Designing an antibody Fv against an RsbRD N-terminal domain protein

The target is the RsbT co-antagonist protein RsbRD N-terminal domain-containing protein from an Acidobacteriota bacterium.

Target sequence: MDMNTVIGVVERNAGKLAERWLERLHKEAGMEDYAREPAPFLLDHVRDAYQEIGTYLDQPRHQVIAEHFRATGMRRRERGLPLAEVIRAVQLARTVLWQYVIEQGIFDSTVNLYQALNLYRQIVTFFDQAVLYAVEGYFETASGEP

Starting Fv, with heavy and light chains each numbered sequentially: VH: QVQLQESGPGLVKPSETLSLTCTVSGGSISDKEYSWGWIRQPPGKGLEWIGSIDSSGNTYYNPSLKSRVTISVDTSKNQFSLKMNSMTAADTAVYYCARLSGGSSNPRYQGRYEAIDYWGQGTLVTVSS VL: QSALTQPPSVSGAPGQRVAISCTGSSAIINDDNYVHWYQQLPRTAPKLLIYGNYPANSGVPDRFSGSQSGTSASLVITGLQPEDEADYFCQSWDISLNALVFGTGTKVTVL

Co-folded model of the target and the binder:
């Protein structure tokens, strides 16, 4: 299964991945404040990210994507969520994504090894940037606020 | 704590237009994460979705009602509204305004996850003959 | 007729388990759609009880759970309580109509 096919499978199954992420969140130590948030808040944001994952992996530094994740960080601060939990939530989303990619058999053939390593590099790059943008947004003051 | 409050007439004559307004407090109607909508429930019966409007102004209507329904937003008043033309006795119901979550910007997944996460108290609208 | 079918009523004694089914076509209930559940207590507005397969918020008692498989979804109440007596509605999205669809509703009676 090639990289583009695996990305397409992820996008089509984003709802299931979001559910896996939520199950992991509820089991993760130190995530108590985040885990109390309503299910729509928790599932919708991570599901939407998985639905657009191909776009995010292709251009992780694009200004529109950067603004989106900065806004995400700001909104989590406004809800009173600790920054450590916000970062861990993003890290869990990466872990869930990569485990799902492995399950799709990208490592079943040595012919696919280069594609698998390249996909892993793209995933790491994207999630590193998403954390950076979320931290930047977390510390920004919304216009007109004290 | 978002809160939704319906306002408008409780009595409408047949063939006239229903006009209801929902006032949003404890949140912003411009919040890109939410859509705003209307649901009705005839007395003693089930629920029927009327339509919704997203933060970009796109409207989505129940196909059976689409020809006579208009939903609009007034951001300066933090309100959204329902207009329904050509009312009949069959339109007698409790009308609820609602906040919807679970929207997607991807057209392939439009609506697939949407739920009503907050409901107004509802207002009874009677169409007298 | 609603495209999402529920039993008109179910009943149980306090402490018992009840299950409410919600069935529809693959255009409405499928692996890509969430199925949600609402509780409507007598003379009140509905409230979101289950978002997808999960409690909508921390205020929802642990005895409520949702599941979905194929073209069917289920709401289960374990340890039924007198305050659970209400109408319950499932809801999803019909991709063929581009419309939000509610189930026919189920009245839960506590004996």
């Amino acid at each position: 299964m090639d990289m583009n096919t695996v990305i397409g499978v992820v996008e089509r199954n984003a709802g299931k991945l979001a559910e896996r992420w939520l199950e992991r969140l509820h089991k993760e130590a130190g995530m108590e404040d985040y885990a109390r948030e309503p299910a729509p808040f928790l599932l919708d944001h991570v599901r939407d990210a998985y639905q657009e994952i191909g776009t995010y992996l292709d251009q992780p530094r694009h200004q529109v994507i950067a603004e989106h994740f900065r806004a995400t960080g700001m909104r989590r601060r406004e809800r009173g969520l600790p920054l450590a939990e916000v970062i861990r939530a993003v890290q869990l989303a990466r872990t869930v994504l990569w485990q799902y990619v492995i399950e799709q058999g990208i490592f079943d053939s040595t012919v696919n090894l280069y594609q698998a390593l390249n996909l892993y590099r793209q995933i790491v790059t994207f999630f590193d940037q998403a954390v950076l943008y979320a931290v930047e947004g977390y510390f920004e003051t919304a216009s007109g606020e004290p | 704590q978002v809160q939704l409050q319906e306002s408008g007439p409780g009595l409408v004559k047949p063939s006239e237009t229903l006009s209801l307004t929902c006032t949003v407090s404890g949140g912003s109607i411009s919040d890109k994460e939410y859509s705003w909508g209307w649901i009705r429930q005839p007395p003693g019966k089930g629920l029927e979705w009327i339509g919704s409007i997203d933060s970009s102004g796109n409207t989505y209507y129940n196909p059976s009602l689409k020809s006579r329904v208009t939903i609009s937003v007034d951001t300066s008043k933090n309100q959204f509204s329902l207009k329904m033309n050509s009312m009949t006795a069959a339109d007698t119901a409790v009308y609820y305004c609602a906040r919807l979550s679970g929207g997607s910007s991807n057209p392939r997944y439009q609506g697939r996850y949407e739920a009503i996460d907050y409901w107004g108290q509802g207002t009874l609208v009677t169409v007298s003959s | 007729q609603s495209a999402l079918t529920q039993p008109p009523s179910v009943s149980g004694a306090p402490g018992q388990r009840v299950a409410i089914s919600c069935t529809g076509s693959s255009a409405i209930i499928n692996d890509d759609n969430y199925v949600h559940w609402y509780q409507q207590l007598p003379r009140t507005a509905p409230k979101l009880l289950i978002y997808g397969n999960y409690p909508a918020n921390s205020g929802v008692p642990d005895r409520f759970s949702g599941s979905q498989s194929g073209t069917s979804a289920s709401l289960v109440i374990t340890g039924l309580q007198p305050e659970d007596e209400a109408d319950y509605f499932c809801q999803s999205w019909d991709i063929s109509l581009n419309a939000l669809v509610f189930g026919t509703g189920t009245k839960v009676t506590v004996l």

Every structure and binding effect described here is predicted by computation rather than measured.

Q: What is the expected affinity change for the design with light Y54V and light A56R?

A: A large decrease. In CDR-L2 of the parent, the best design so far, light Tyr54 lies against target Glu19, Leu22 and Glu23 and hydrogen-bonds to Glu23, while light Ala56 makes a backbone hydrogen bond with target Ala39. The edited Fv cannot be placed reliably, so neither the lost ring nor the added charge can be singled out.

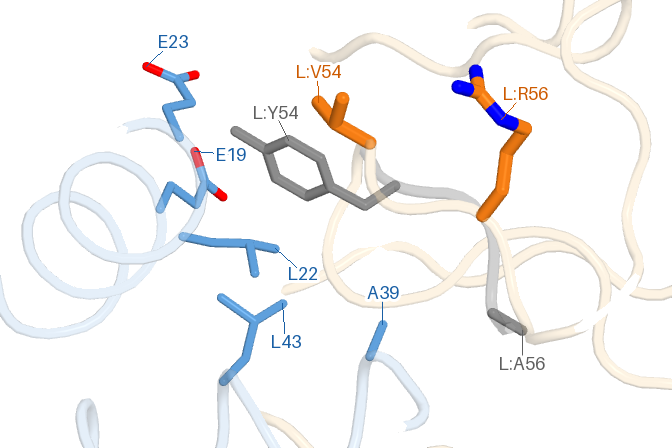
Light Y54V and A56R laid onto the parent's pose, with old side chains gray, new ones orange, and target Glu19, Leu22, Glu23 and Ala39 blue. Dashes in these pictures mark polar contacts in a single prediction; the text counts only contacts that most of the models share.

Q: Would light Y34I be considered an affinity-maturing change?

A: No, it is predicted to erode affinity severely. Light Tyr34 in CDR-L1 rests on target Gly15, and with isoleucine no dependable pose emerges. Glycine leaves a helix surface exposed, which a broad ring may cover better than a short, branched side chain.

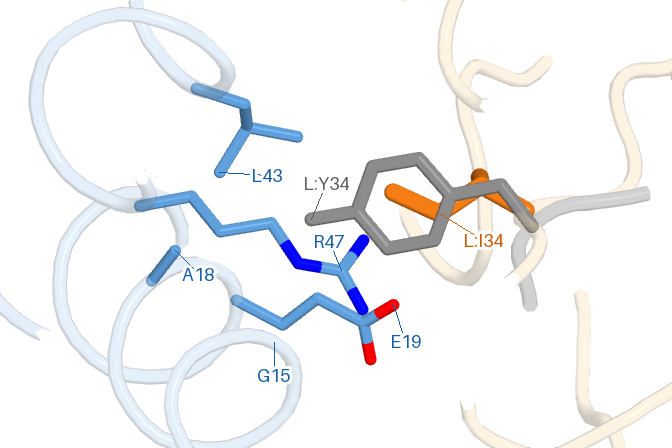
Light Y34I beside target Gly15, Glu19 and Arg47.

Q: Gain, loss or no change from heavy S101M?

A: A predicted loss. Heavy Ser101 in CDR-H3 only grazes target Pro40 and Asp44. Methionine settles against Pro40, but among several shifts elsewhere, neighbouring heavy Gly102 loses its backbone hydrogen bond to target Asp44. The extra bulk may displace the loop.

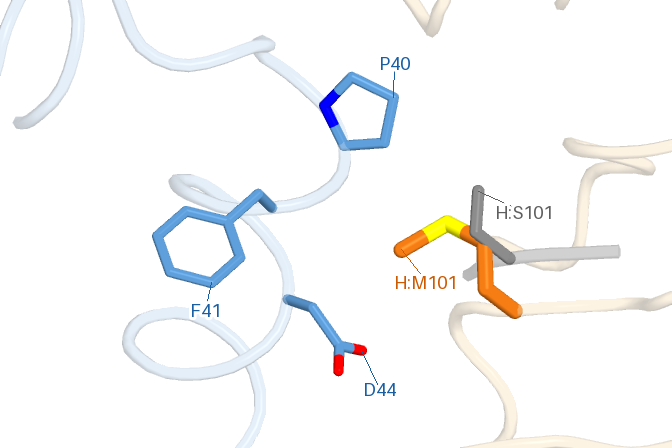
Heavy S101M beside target Pro40, Phe41 and Asp44.

Q: After light D32Y and light Y54K, does the Fv bind the target more or less avidly?

A: Far less avidly, the prediction suggests. Light Asp32 in CDR-L1 hardly reaches target Arg12, whereas light Tyr54 covers target Glu19, Leu22 and Glu23. Lysine might seem suited to those glutamates, but the design has no trustworthy pose to show what either edit does.

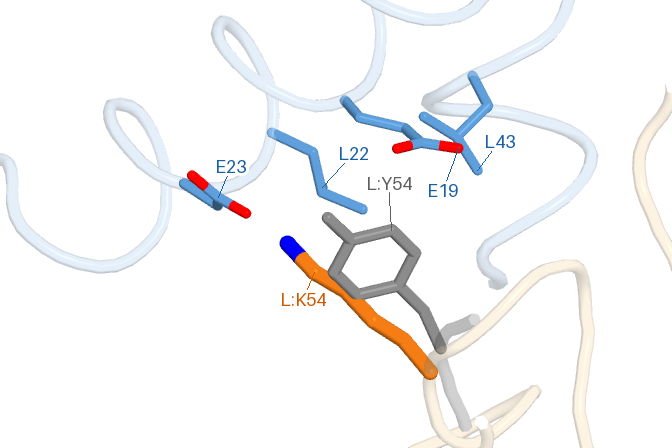
Light Y54K laid onto the parent's pose near target Glu19, Leu22 and Glu23.

Q: Assume heavy S101E and heavy Y113N are introduced. Is binding predicted to drop?

A: Yes, it is predicted to drop sharply. Heavy Tyr113 in CDR-H3 leans on target Arg47 and hydrogen-bonds to target Gln51. Asparagine removes that ring, while glutamate at heavy 101 puts a negative charge near target Asp44. Either could hurt, but the new complex is too uncertain to tell.

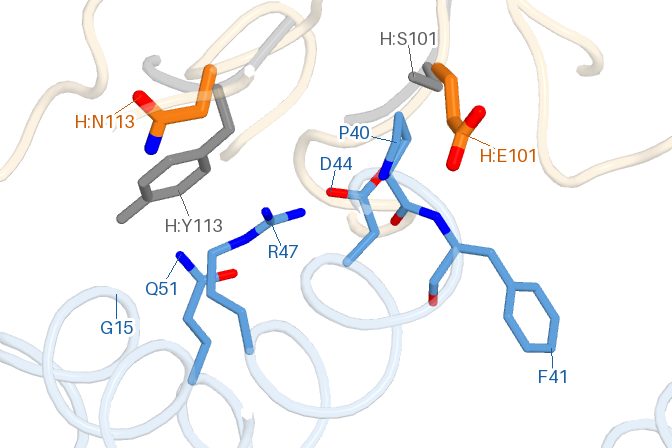
Heavy S101E and Y113N laid onto the parent's pose near target Asp44, Arg47 and Gln51.

Q: Do light Y51R, N53T and Y54N make the association with the target less stable?

A: Yes, the modelled association becomes much less stable. Light Tyr51, a framework residue, covers target Ala39, Pro40 and Leu43 and hydrogen-bonds to target Asp44. Arginine plausibly suits that largely nonpolar patch poorly. However, the light Tyr54 ring also goes, as does light Asn53 at the edge of target Glu19, and no reliable pose separates the effects.

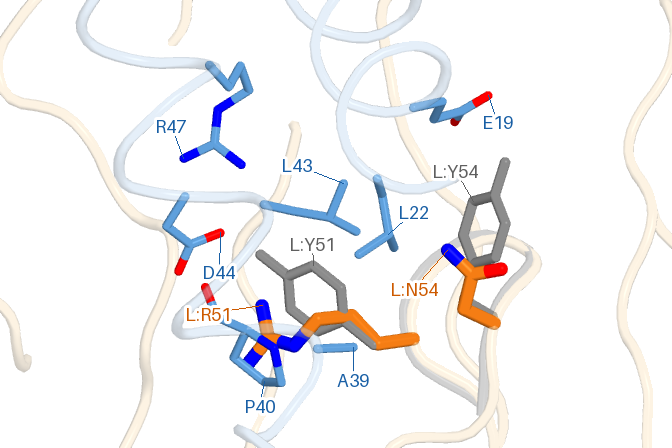
Light Y51R and Y54N laid onto the parent's pose near target Leu22, Pro40, Leu43 and Asp44.

Q: What is the expected affinity change for heavy N106A?

A: A decrease. Heavy Asn106 in CDR-H3 hydrogen-bonds to target Glu52. Alanine still touches the glutamate, but its side chain cannot donate that bond, and new light-chain contacts with target Glu19 and Arg47 apparently do not compensate.

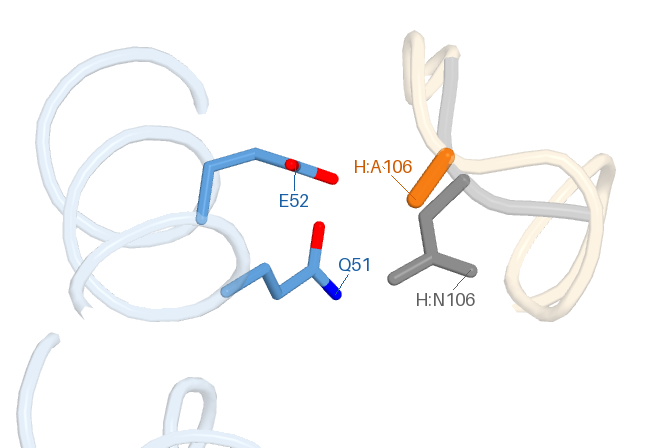
Heavy N106A beside target Gln51 and Glu52.

Q: Would heavy G103D, Y109Q and D117K together count as affinity maturation?

A: No, predicted affinity erodes greatly. In the parent's CDR-H3, heavy Tyr109 hydrogen-bonds to the backbone of target Glu11 and rests on target Gln51. Heavy Gly103 skims target Arg47 and Asp48, and heavy Asp117 skims target Pro40. Losing the ring or bringing an acid near Asp48 could be costly, though without a credible pose both remain guesses.

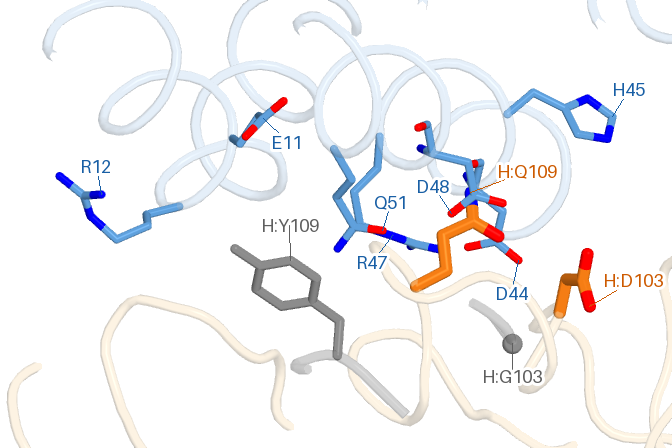
Heavy Y109Q and G103D laid onto the parent's pose near target Glu11, Asp48 and Gln51.

Q: Gain, loss or no change from light Y54N alone?

A: A predicted gain, and this design becomes the parent. Asparagine gives up target Glu23 but stays against target Leu22 and hydrogen-bonds to target Glu19. Heavy Ser104 and Ser105 gain bonds to target Asp48, while heavy Gly102 and light Tyr51 lose theirs to target Asp44, so the benefit may come from a wider resettling. The earlier loss with light Y51R, N53T and Y54N now points toward the first two edits.

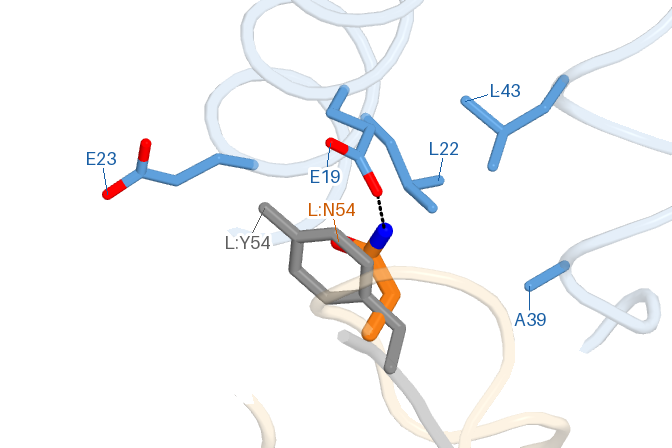
Light Y54N beside target Glu19, Leu22 and Glu23.

Q: After light S58L, does the Fv bind more or less avidly?

A: Less avidly, as modelled. At this CDR-L2 position, serine and leucine both lie against target Arg36. The bonds from heavy Ser104 and Ser105 to target Asp48 disappear, suggesting an indirect cost that the local contact does not explain.

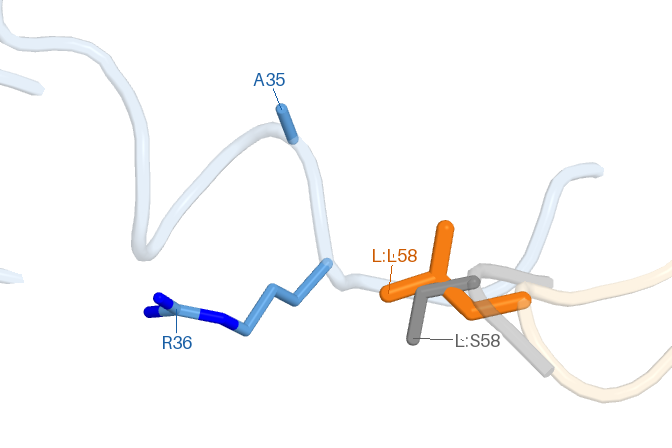
Light S58L beside target Ala35 and Arg36.

Q: Assume heavy Y34W is introduced. Is binding predicted to drop?

A: Yes, it is predicted to drop. Heavy Tyr34 in CDR-H1 hydrogen-bonds to target Arg79 in the parent. Tryptophan makes no lasting target contact, probably because it lacks the hydroxyl. Elsewhere, bonds to target Asp44 return while others to target Arg47 and Asp48 break.

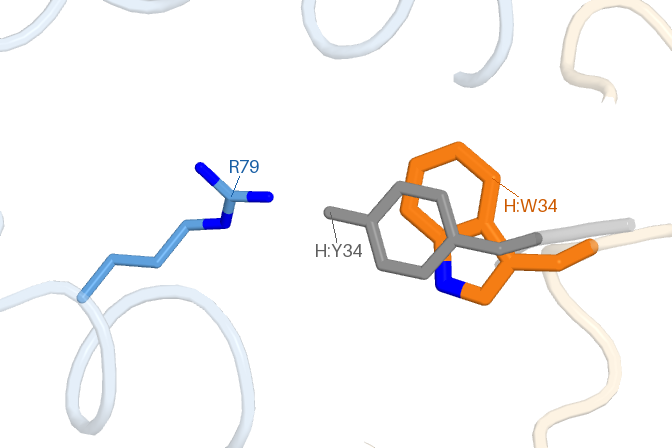
Heavy Y34W beside target Arg79.

Q: Do heavy Y109F, light D32E and light N54F make the association less stable?

A: No, it is predicted to become more stable, and all three edits pass into the new parent. Light Phe54 trades asparagine's hydrogen bond for broad packing across target Glu19, Leu22, Glu23 and His26. Heavy Phe109 keeps target Gln51 and adds target Arg12, which light Glu32, like the aspartate before it, only brushes. Heavy Gly102 and light Tyr51 regain their bonds to target Asp44. Wider aromatic packing is a plausible cause, but no edit is isolated.

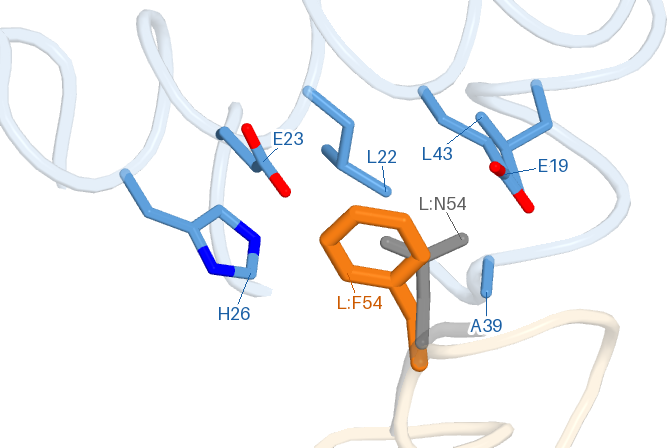
Light N54F beside target Glu19, Leu22, Glu23 and His26.

Q: What is the expected affinity change for heavy G102N with light Y34R?

A: A decrease. The parent's light Tyr34 covers target Gly15 and Glu19 and hydrogen-bonds to the Gly15 backbone. Arginine exchanges all this for a salt bridge with Glu19. Heavy Asn102 meanwhile loses glycine's backbone bond to target Asp44. The new charge pair seems not to repay the combined losses.

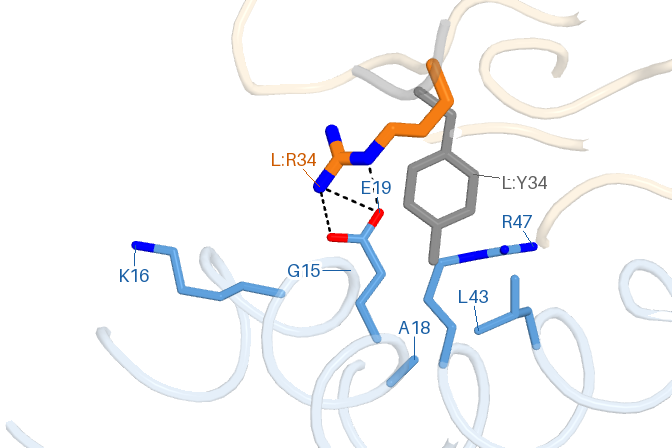
Light Y34R beside target Gly15, Glu19 and Arg47.

Q: Would heavy Y113F with light N53S be considered affinity-maturing?

A: Yes, the pair is predicted to mature affinity, and both edits carry forward. Heavy Phe113 sits on target Gly15 and Arg47 as tyrosine does. In CDR-L2, light Ser53 holds target Glu19 through a backbone hydrogen bond, replacing asparagine's bond and packing. Light Glu32 now settles against target Arg12. These modest shifts do not clearly explain the gain.

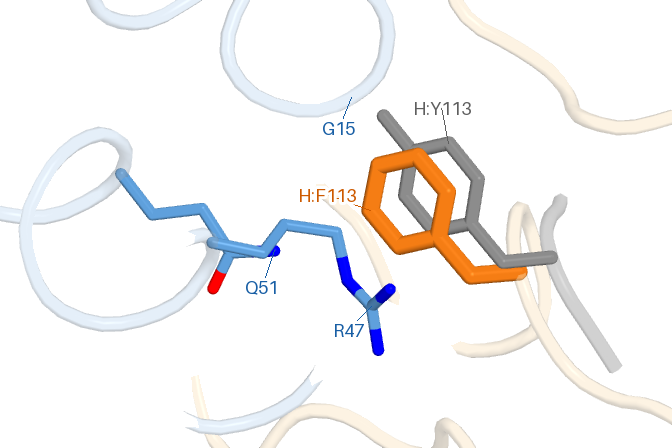
Heavy Y113F beside target Gly15, Arg47 and Gln51.

Q: Gain, loss or no change from heavy F113Y with light I28E?

A: No predicted change to speak of, so the parent stays. Either ring at heavy 113 covers target Gly15 and Arg47, and light 28 in CDR-L1 has no consistent target contact before or after. Unless the edits offset each other, the hydroxyl at heavy 113 matters little.

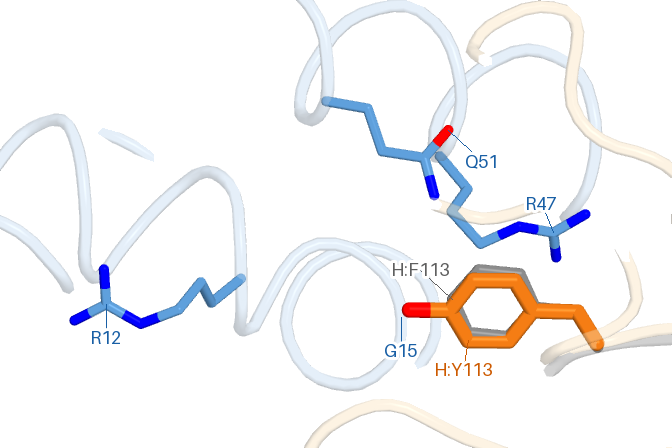
Heavy F113Y beside target Arg12, Gly15, Arg47 and Gln51.

Q: After heavy F113D, light Y34K and light N57W, does the Fv bind more or less avidly?

A: Much less avidly, by prediction. Charged side chains replace both rings that lie on target Gly15 and Arg47, and bulky tryptophan replaces light Asn57 of CDR-L2 against target Pro38. Lost aromatic cover is a reasonable suspect, but no reliable pose is available to check it.

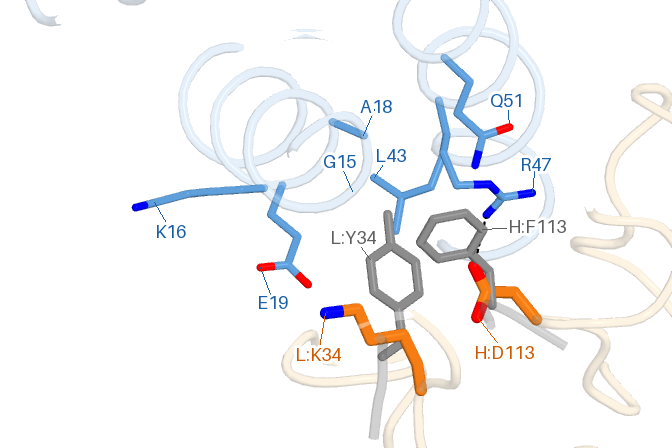
Light Y34K and heavy F113D beside target Gly15, Glu19 and Arg47.

The best design overall carries heavy Y109F and Y113F with light D32E, N53S and Y54F. Its interface is confidently modelled, and it is predicted to bind far better than the starting Fv.

Final sequence: VH: QVQLQESGPGLVKPSETLSLTCTVSGGSISDKEYSWGWIRQPPGKGLEWIGSIDSSGNTYYNPSLKSRVTISVDTSKNQFSLKMNSMTAADTAVYYCARLSGGSSNPRFQGRFEAIDYWGQGTLVTVSS VL: QSALTQPPSVSGAPGQRVAISCTGSSAIINDENYVHWYQQLPRTAPKLLIYGSFPANSGVPDRFSGSQSGTSASLVITGLQPEDEADYFCQSWDISLNALVFGTGTKVTVL

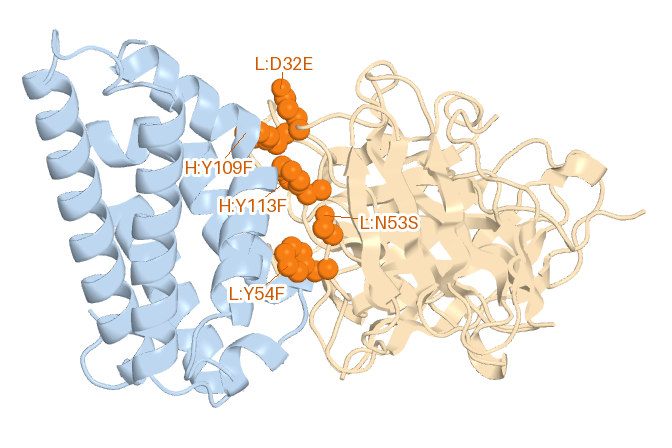
The whole final complex, with the target pale blue, the Fv pale orange, and side chains that differ from the start as orange spheres.

The predictions favor aromatic rings laid across this target's helices. These include light Tyr34 and either phenylalanine or tyrosine at heavy 113 over target Gly15 and Arg47, heavy Phe109 by target Arg12 and Gln51, and light Tyr51 on target Ala39, Pro40 and Leu43. Of these, only light Tyr34 is tested by a single edit. Light 54, facing target Glu19 and Leu22, is more adaptable, accepting a hydrogen-bonding asparagine or, in the best design, phenylalanine.

Around the rings, the predictions favor keeping polar partners: heavy Asn106 for target Glu52, and tyrosine over tryptophan at heavy 34. Heavy Asp31 and Glu33 form salt bridges with target Arg75 in both the starting and best designs, though neither is tested. The predictions argue against added bulk at heavy 101 or light 58, and against trading the central rings for short or charged side chains, even where an opposite charge lies nearby on the target.